Interviewer: The target is an EthD domain-containing protein from Pleosporales, and the binder is a 72-residue minibinder.
Target sequence: MTTTPAKPGVIVTVLYKRTPNLHFNLSYYLSHHFPLAKKLWEPHGMTDGYMVVPKPDSEFAYTVTMHWKDIQAWEEATGDQEEMAELTGDVKNFTNEMPVFVVGNVVS
Starting binder sequence: SQREVVRQAIAHIEYVLHFGARGLRKLRRKGASEEELAAAVRRIEAEVEDVIRYHEKRLAEEREREAREARQ

Here is the predicted structure of the unmutated complex.
């Protein structure tokens, strides 16, 4: 059955700052980290994810926009210690800069 | 630079602790036993130790790289 994606209750924006010595392996991210995140987080209520390359003059080299059903879904997913350890442990395999997370309720 | 490796190591530890703390708060809210909480703390400690070892290797490599450049 085909459905139109529901409007998310929460959007989480993952931010990777552009630093002078940034290393970021986009190929690894797309082939391994992103599929891992989807596998672990979709059952908790992540509905969409978008890997974004901002314009070259942006403060951010990469961003990821994630749609979540609601705040409870985000809290349940990120509170799963074993799954989060797997995800956080993989970040060093694609970048030398840890991301910042911005979590927000959708109001429009 | 060696300074940048240290900064990155600290940020990495902070990242692990941030999500580790969230996991502990969730376990407590769900009524986890003291044994379960202690086990969760031990897992966070193991993650931090792995991060420290990883960056110690990176720092040693960076120190060697900078020494080679200085010999140019």
């Amino acid at each position: 059955m085909t459905t139109t994606p529901a409007k998310p209750g929460v959007i989480v924006t993952v931010l990777y700052k552009r630093t002078p010595n940034l290393h970021f392996n986009l190929s690894y991210y797309l082939s391994h980290h992103f599929p891992l995140a989807k596998k672990l987080w979709e059952p908790h209520g992540m509905t969409d994810g978008y890997m974004v390359v901002p314009k070259p003059d942006s403060e951010f080299a990469y961003t990821v926009t994630m749609h979540w059903k609601d705040i409870q879904a985000w809290e349940e997913a990120t509170g799963d210690q074993e799954e989060m350890a797997e995800l956080t442990g993989d970040v060093k395999n694609f970048t030398n800069e840890m991301p910042v997370f911005v979590v927000g309720n959708v109001v429009s | 630079s060696q300074r940048e490796v240290v900064r990155q190591a600290i940020a990495h530890i902070e990242y692990v602790l941030h999500f580790g703390a969230r996991g502990l708060r969730k376990l407590r809210r769900k009524g986890a036993s003291e044994e379960e909480l202690a086990a969760a703390v031990r897992r966070i400690e193991a993650e931090v130790e792995d991060v420290i070892r990883y960056h110690e290797k990176r720092l040693a490599e960076e120190r060697e790289r900078e020494a080679r450049e200085a010999r140019q």

Designer: The structures we discuss are computed models, and every shift in binding is likewise a prediction, not a measurement.

Interviewer: Weaker or stronger: the binder with F19V/A40K?

Designer: In the starting design, the binder's F19, on helix 1, nestles among the target's T78, M84, T88 and F101. A40, on helix 2, uses its own backbone to hydrogen-bond the target's Q81. The prediction for the pair is weaker, by a wide margin, so the starting design remains the incumbent. The model finds no reliable placement for either new side chain, leaving no contacts to interpret. Valine is much smaller than phenylalanine, which may leave a hole, but the pair can't tell us which substitution does the harm.

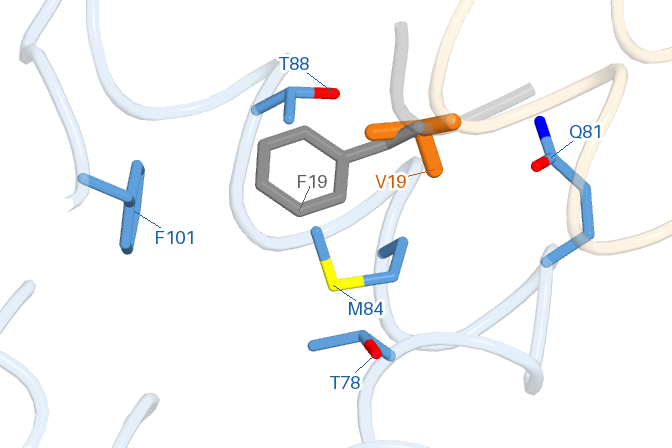
Close-up of F19V, with the old side chain in gray, the new one in orange and target residues T78, Q81, M84, T88 and F101 in blue. Throughout, dashed lines are the polar contacts of just the one model drawn; some don't hold up in repeat predictions, and the text doesn't count them.

Interviewer: How does Y15F look for binding?

Designer: Y15 is on helix 1 of the binder, against the target's T88, V91, M98, P99 and F101. The outlook is promising: predicted binding improves, and F15 is carried forward. The contacts are the same five residues, so they don't explain the gain by themselves. The tyrosine's hydroxyl had no hydrogen bond in the model, so shedding a polar group in a largely nonpolar spot is a plausible reason.

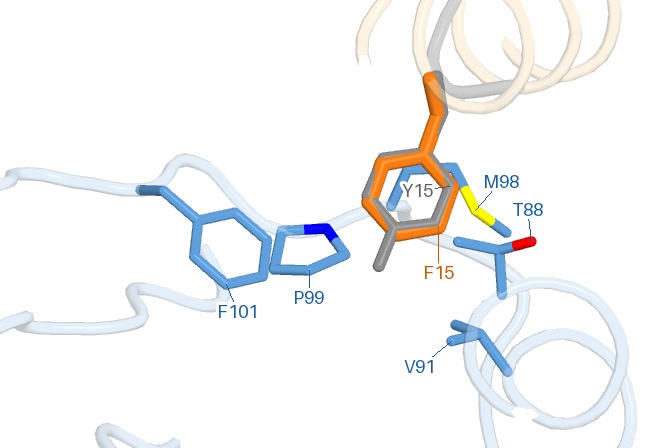
Close-up of Y15F with target residues T88, V91, M98, P99 and F101.

Interviewer: I'm planning to introduce H12I/K30E into that incumbent. Both sit on helix 1: H12 rests on the target's K92 and M98, and K30 forms a salt bridge with its E76. What happens to binding?

Designer: It is predicted to decrease sharply, so neither substitution is kept. I12 still reaches M98 but not K92, and E30 has no lasting partner. Elsewhere, Q8 loses its hydrogen bond to E97, F15 its contact with V91, and F19 its contact with T88. Putting a negative charge at position 30, near the target's acidic E76, probably hurts, though the share due to I12 is unknown.

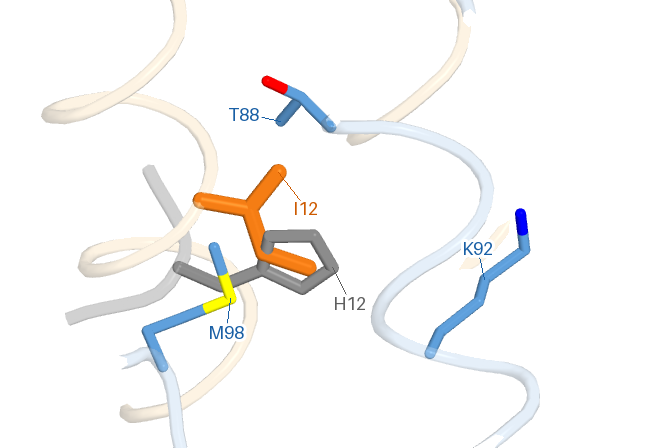
Close-up of H12I with target residues T88, K92 and M98.

Interviewer: Would the E4M/R43M variant hurt the binder's grip on the target?

Designer: First, the old contacts. E4, on helix 1, sits uncomfortably near the target's E97, negative beside negative. R43, on helix 2, lies along Q81 and hydrogen-bonds to it. As for the variant, no, binding should hold steady by prediction, and the incumbent stays. M4 now touches N21, while M43 covers Q81 and E82 without the hydrogen bond. Perhaps relief from the like charges offsets the lost bond, but the two effects aren't separated here.

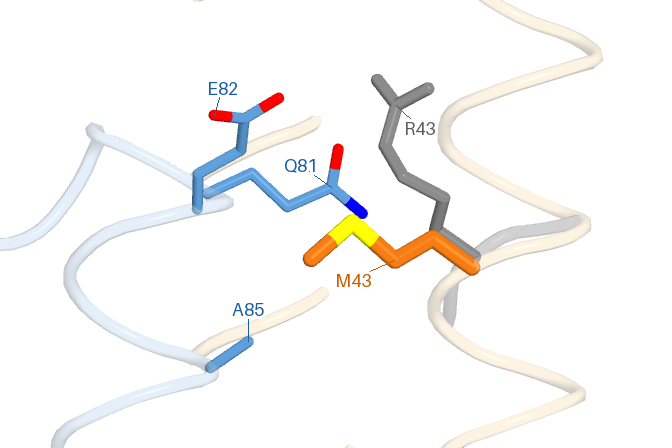
Close-up of R43M with target residues Q81, E82 and A85.

Interviewer: We are trying to decide which designs to keep, so should R43H alone bind the target worse than the incumbent? It replaces that same arginine, with its contact and hydrogen bond to Q81.

Designer: No, about the same, according to the prediction, and the incumbent keeps its arginine. H43 still rests against Q81 but makes no hydrogen bond. That suggests this polar link, at the edge of the helix 2 contact, contributes little.

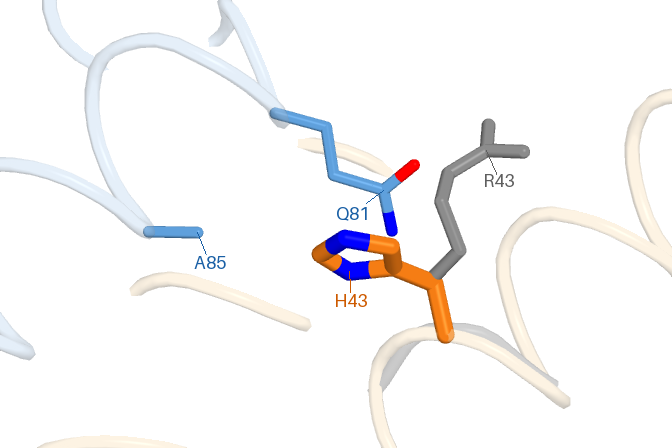
Close-up of R43H with target residues Q81 and A85.

Interviewer: Weaker or stronger: the binder with Q8N?

Designer: Q8 is on helix 1, touching the target's N96 and hydrogen-bonding to E97. With asparagine the predicted answer is weaker, and by a lot, so Q8 stays. N8 hydrogen-bonds to the backbone of N96 instead, and the link to E97 is gone. E4 also moves out of E97's range, and F19 loses T88. Both side chains carry the same amide, but asparagine's is shorter, so reach is the likely problem.

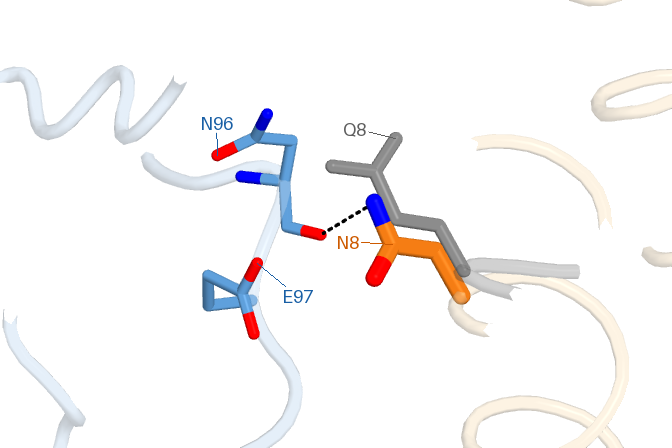
Close-up of Q8N with target residues N96 and E97.

Interviewer: How does Y54I look for binding?

Designer: Y54 is a helix 2 residue whose ring lies against the target's K92. The forecast is poor: predicted binding deteriorates, and the tyrosine is retained. I54 still touches K92, but H12 no longer does, K26 loses its contact with E76, and K30 loses its salt bridge to E76. A flat aromatic ring can suit a lysine better than a branched aliphatic chain does, which may be part of the cost.

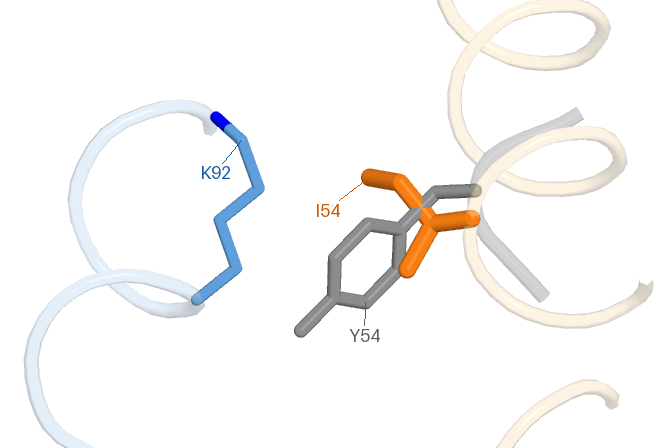
Close-up of Y54I with target residue K92.

Interviewer: I'm planning to introduce F19L, a single substitution at the position that sits among T78, M84, T88 and F101. What happens to binding?

Designer: Binding decreases, and the predicted drop is large, so F19 remains. L19 keeps M84 and T88 but gives up T78 and F101. Nearby, K26 shifts from E76 to E75, F15 loses V91, and E47 gains a hydrogen bond to T88 that evidently doesn't compensate. Leucine is greasy too, so the likely shortfall is the size and flatness of the missing ring.

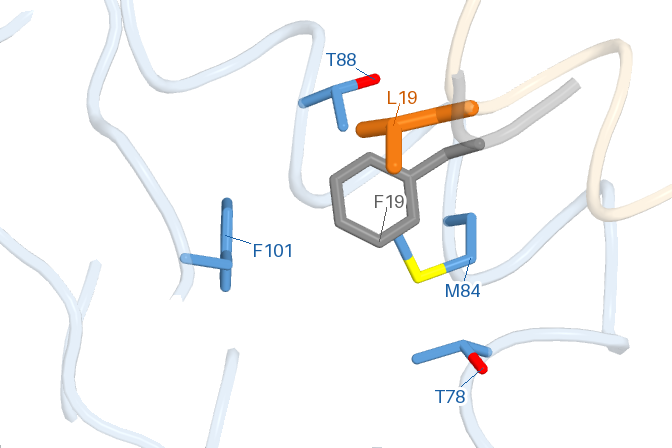
Close-up of F19L with target residues T78, M84, T88 and F101.

Interviewer: Would the H12Y variant hurt the binder's grip on the target? The histidine lies against K92 and M98.

Designer: No, it would improve it, on the model's prediction, and Y12 joins F15 in the new incumbent. Y12 still covers K92 and M98, and its side chain adds hydrogen bonds to the target's backbone at T88, G89 and K92. F15 gives up V91 and F19 gives up T88 in this model. A likely reason for the gain is that tyrosine pairs a broad ring with a polar tip, so it can serve both kinds of contact.

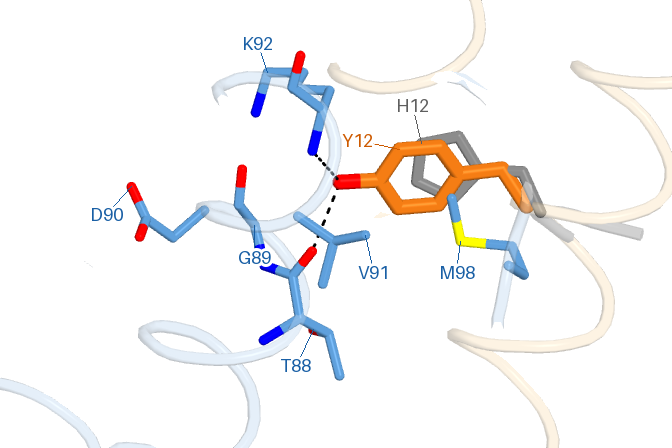
Close-up of H12Y with target residues T88, G89, D90, V91, K92 and M98.

Interviewer: We are trying to decide which designs to keep, so may I ask about Y54H? Should it bind the target worse than the incumbent?

Designer: Y54 is still the helix 2 ring resting on K92. The prediction is no, about the same, so nothing changes in the incumbent. H54 also rests on K92. Histidine is smaller than tyrosine but still aromatic, which may be why it is tolerated.

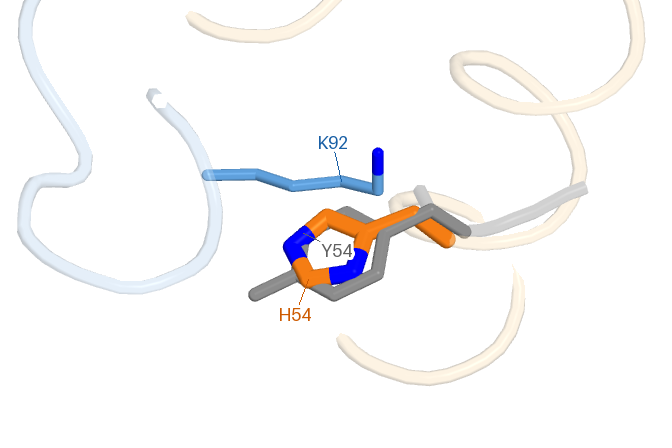
Close-up of Y54H with target residue K92.

Interviewer: Weaker or stronger: the binder with G23A/K26R?

Designer: Both positions are on helix 1. G23 only grazes the target's G79. K26 lies over E76 and G79, with a salt bridge to E76 and a side-chain hydrogen bond to that residue's backbone. The pair is predicted to be stronger, and both substitutions are carried forward. A23 now meets Q81, and R26 keeps the salt bridge and both contacts but not the backbone hydrogen bond. Arginine preserves the positive charge facing E76, and alanine adds only a little bulk. Which of them brings the gain is unresolved.

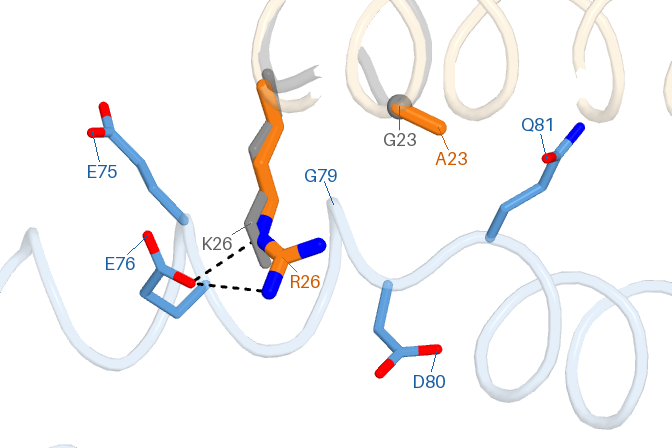
Close-up of K26R and G23A with target residues E75, E76, G79, D80 and Q81.

Interviewer: How does R22F look for binding?

Designer: R22, on helix 1, hydrogen-bonds to the target's T78. The phenylalanine looks unremarkable, with predicted binding unchanged, and the incumbent keeps R22. F22 lies against T78 instead. Presumably a nonpolar contact replaces a polar one at roughly equal value.

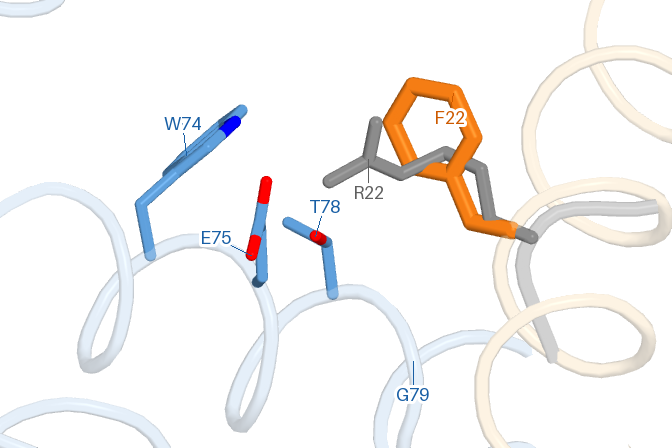
Close-up of R22F with target residues W74, E75, T78 and G79.

Interviewer: I'm planning to introduce F15L. The phenylalanine now touches T88, M98, P99 and F101. What happens to binding?

Designer: Binding stays put in the prediction, and F15 is retained. L15 itself touches only T88, while the binder's A11 picks up M98. The lost contacts would suggest a penalty, yet none is predicted. Leucine is still nonpolar, and that may matter more here than having a ring.

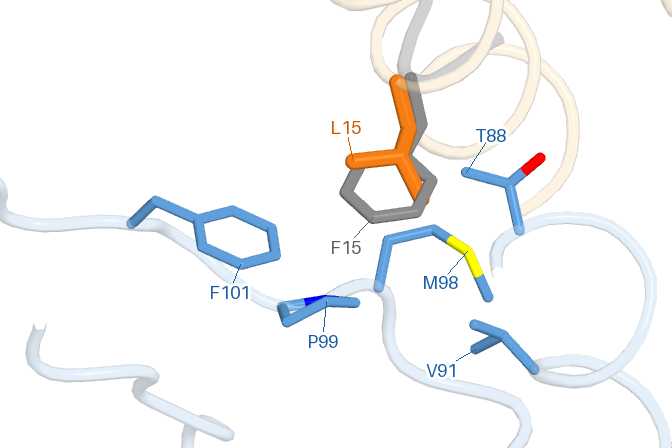
Close-up of F15L with target residues T88, V91, M98, P99 and F101.

Interviewer: Would the Y12E variant hurt the binder's grip on the target?

Designer: Y12 touches T88, K92 and M98, and its side chain hydrogen-bonds to the backbone of T88 and K92. Yes, glutamate would weaken binding, and severely, by prediction, so Y12 stays. E12 reaches only M98, and Q8 loses its hydrogen bond to E97. Glutamate has no ring to spread over this surface, and its charge is a poor match for the nonpolar M98.

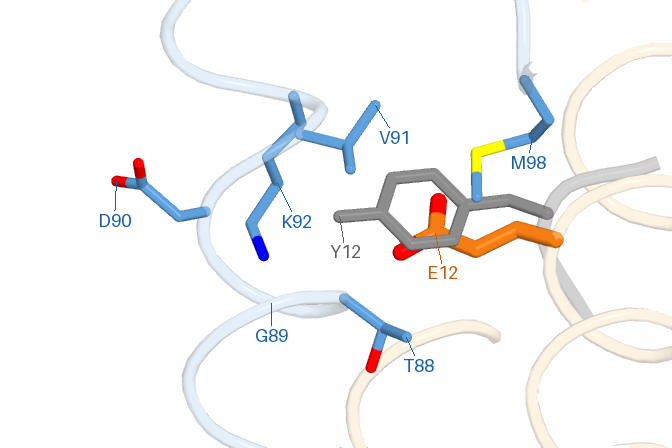
Close-up of Y12E with target residues T88, G89, D90, V91, K92 and M98.

Interviewer: We are trying to decide which designs to keep. Should R7A/F19Y bind the target worse than the incumbent? On helix 1, R7 has a salt bridge with E97, and F19 sits against T78, M84 and F101.

Designer: No, about the same as the incumbent, the model predicts, and neither substitution is adopted. A7 has no lasting contact, while Y19 keeps all three of F19's. Q8 loses its hydrogen bond to E97, and E4 is no longer close to that residue. In return, F15 reaches M84, and Y54 hydrogen-bonds to the backbone of K92. Tyrosine retains the large ring, which probably explains the preserved contacts, but a gain at one position could be hiding a loss at the other.

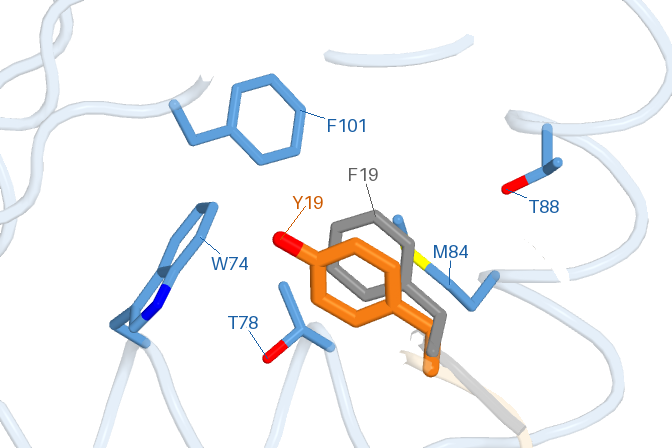
Close-up of F19Y with target residues W74, T78, M84, T88 and F101.

Interviewer: Weaker or stronger: the binder with A23Y/I44S?

Designer: A23, on helix 1, touches Q81, and I44, on helix 2, just brushes the same residue. The prediction is weaker, by a large step, so both old residues stay. The new side chains actually gain contacts: Y23 meets G79, D80 and Q81, and S44 hydrogen-bonds to Q81. But R26 and K30 both lose their salt bridges to E76. Tyrosine's bulk may push the helix out of position, though the effect of I44S isn't isolated.

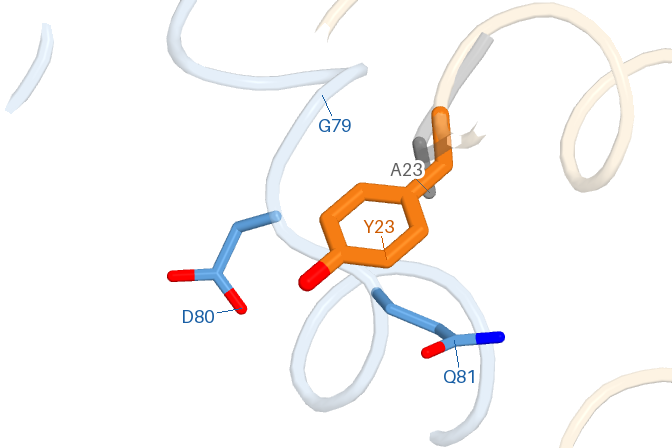
Close-up of A23Y with target residues G79, D80 and Q81.

Interviewer: How does R7H/R26Q look for binding? R7 pairs with E97, and R26 pairs with E76 while also covering G79.

Designer: Poor; predicted binding deteriorates, and both arginines stay. H7 finds no steady partner, and Q26 touches only G79. K30 loses its salt bridge to E76 as well, and E4 drifts from E97. Glutamine is neutral, so lost charge pairing opposite E76 is a reasonable suspect, but the two substitutions aren't tested apart.

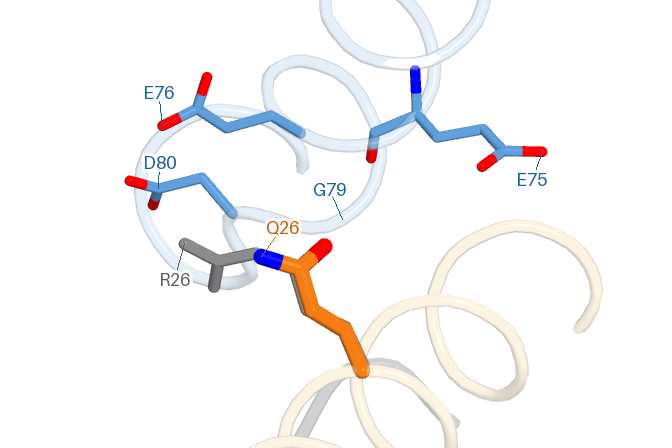
Close-up of R26Q with target residues E75, E76, G79 and D80.

Interviewer: Which design stands as the overall best?

Designer: The one carrying Y15F, H12Y, G23A and K26R, which is predicted to bind far better than the starting design.
Final binder sequence: SQREVVRQAIAYIEFVLHFGARALRRLRRKGASEEELAAAVRRIEAEVEDVIRYHEKRLAEEREREAREARQ

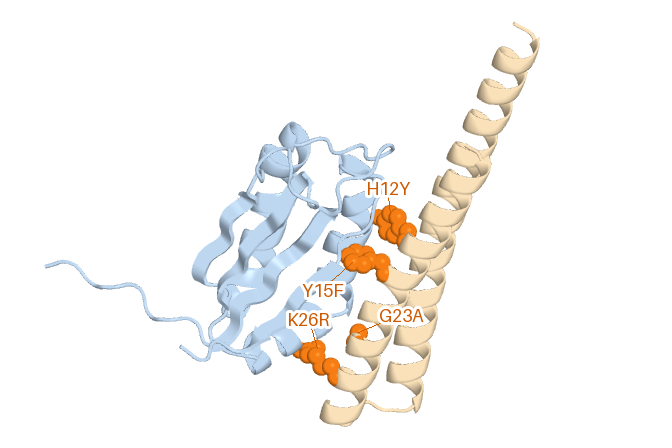
The whole final complex, with the target in pale blue, the binder in pale orange, and the side chains that differ from the start as orange spheres.

Interviewer: So what does this target want from a binder?

Designer: The predictions favor a helix 1 that carries most of the interface. Position 19 needs a large aromatic side chain among T78, M84 and F101: leucine is predicted to be much worse, while tyrosine is tolerated, at least alongside R7A. Position 12 favors tyrosine, which combines ring contact with hydrogen bonds to the target's backbone; avoid glutamate there. Position 15 favors a nonpolar side chain, and phenylalanine and leucine come out alike. Position 8 wants glutamine's full reach to E97, not the shorter asparagine.

Interviewer: And the charged and peripheral positions?

Designer: Positive charge at 26 and 30 suits the acidic E76. Variants that remove it do worse, though always with a second substitution present. R7 faces E97, but its value is less certain, since R7A/F19Y holds steady. Position 23 seems to want a small residue; tyrosine there fares badly, with I44S as a confounder. On helix 2, position 54 favors an aromatic ring over K92, with histidine acceptable and isoleucine worse. Positions 22 and 43 look permissive, so they are reasonable places to vary if other properties need adjusting. Above all, a new contact isn't automatically a gain: avoid one that costs the neighboring salt bridges or the fit of helix 1.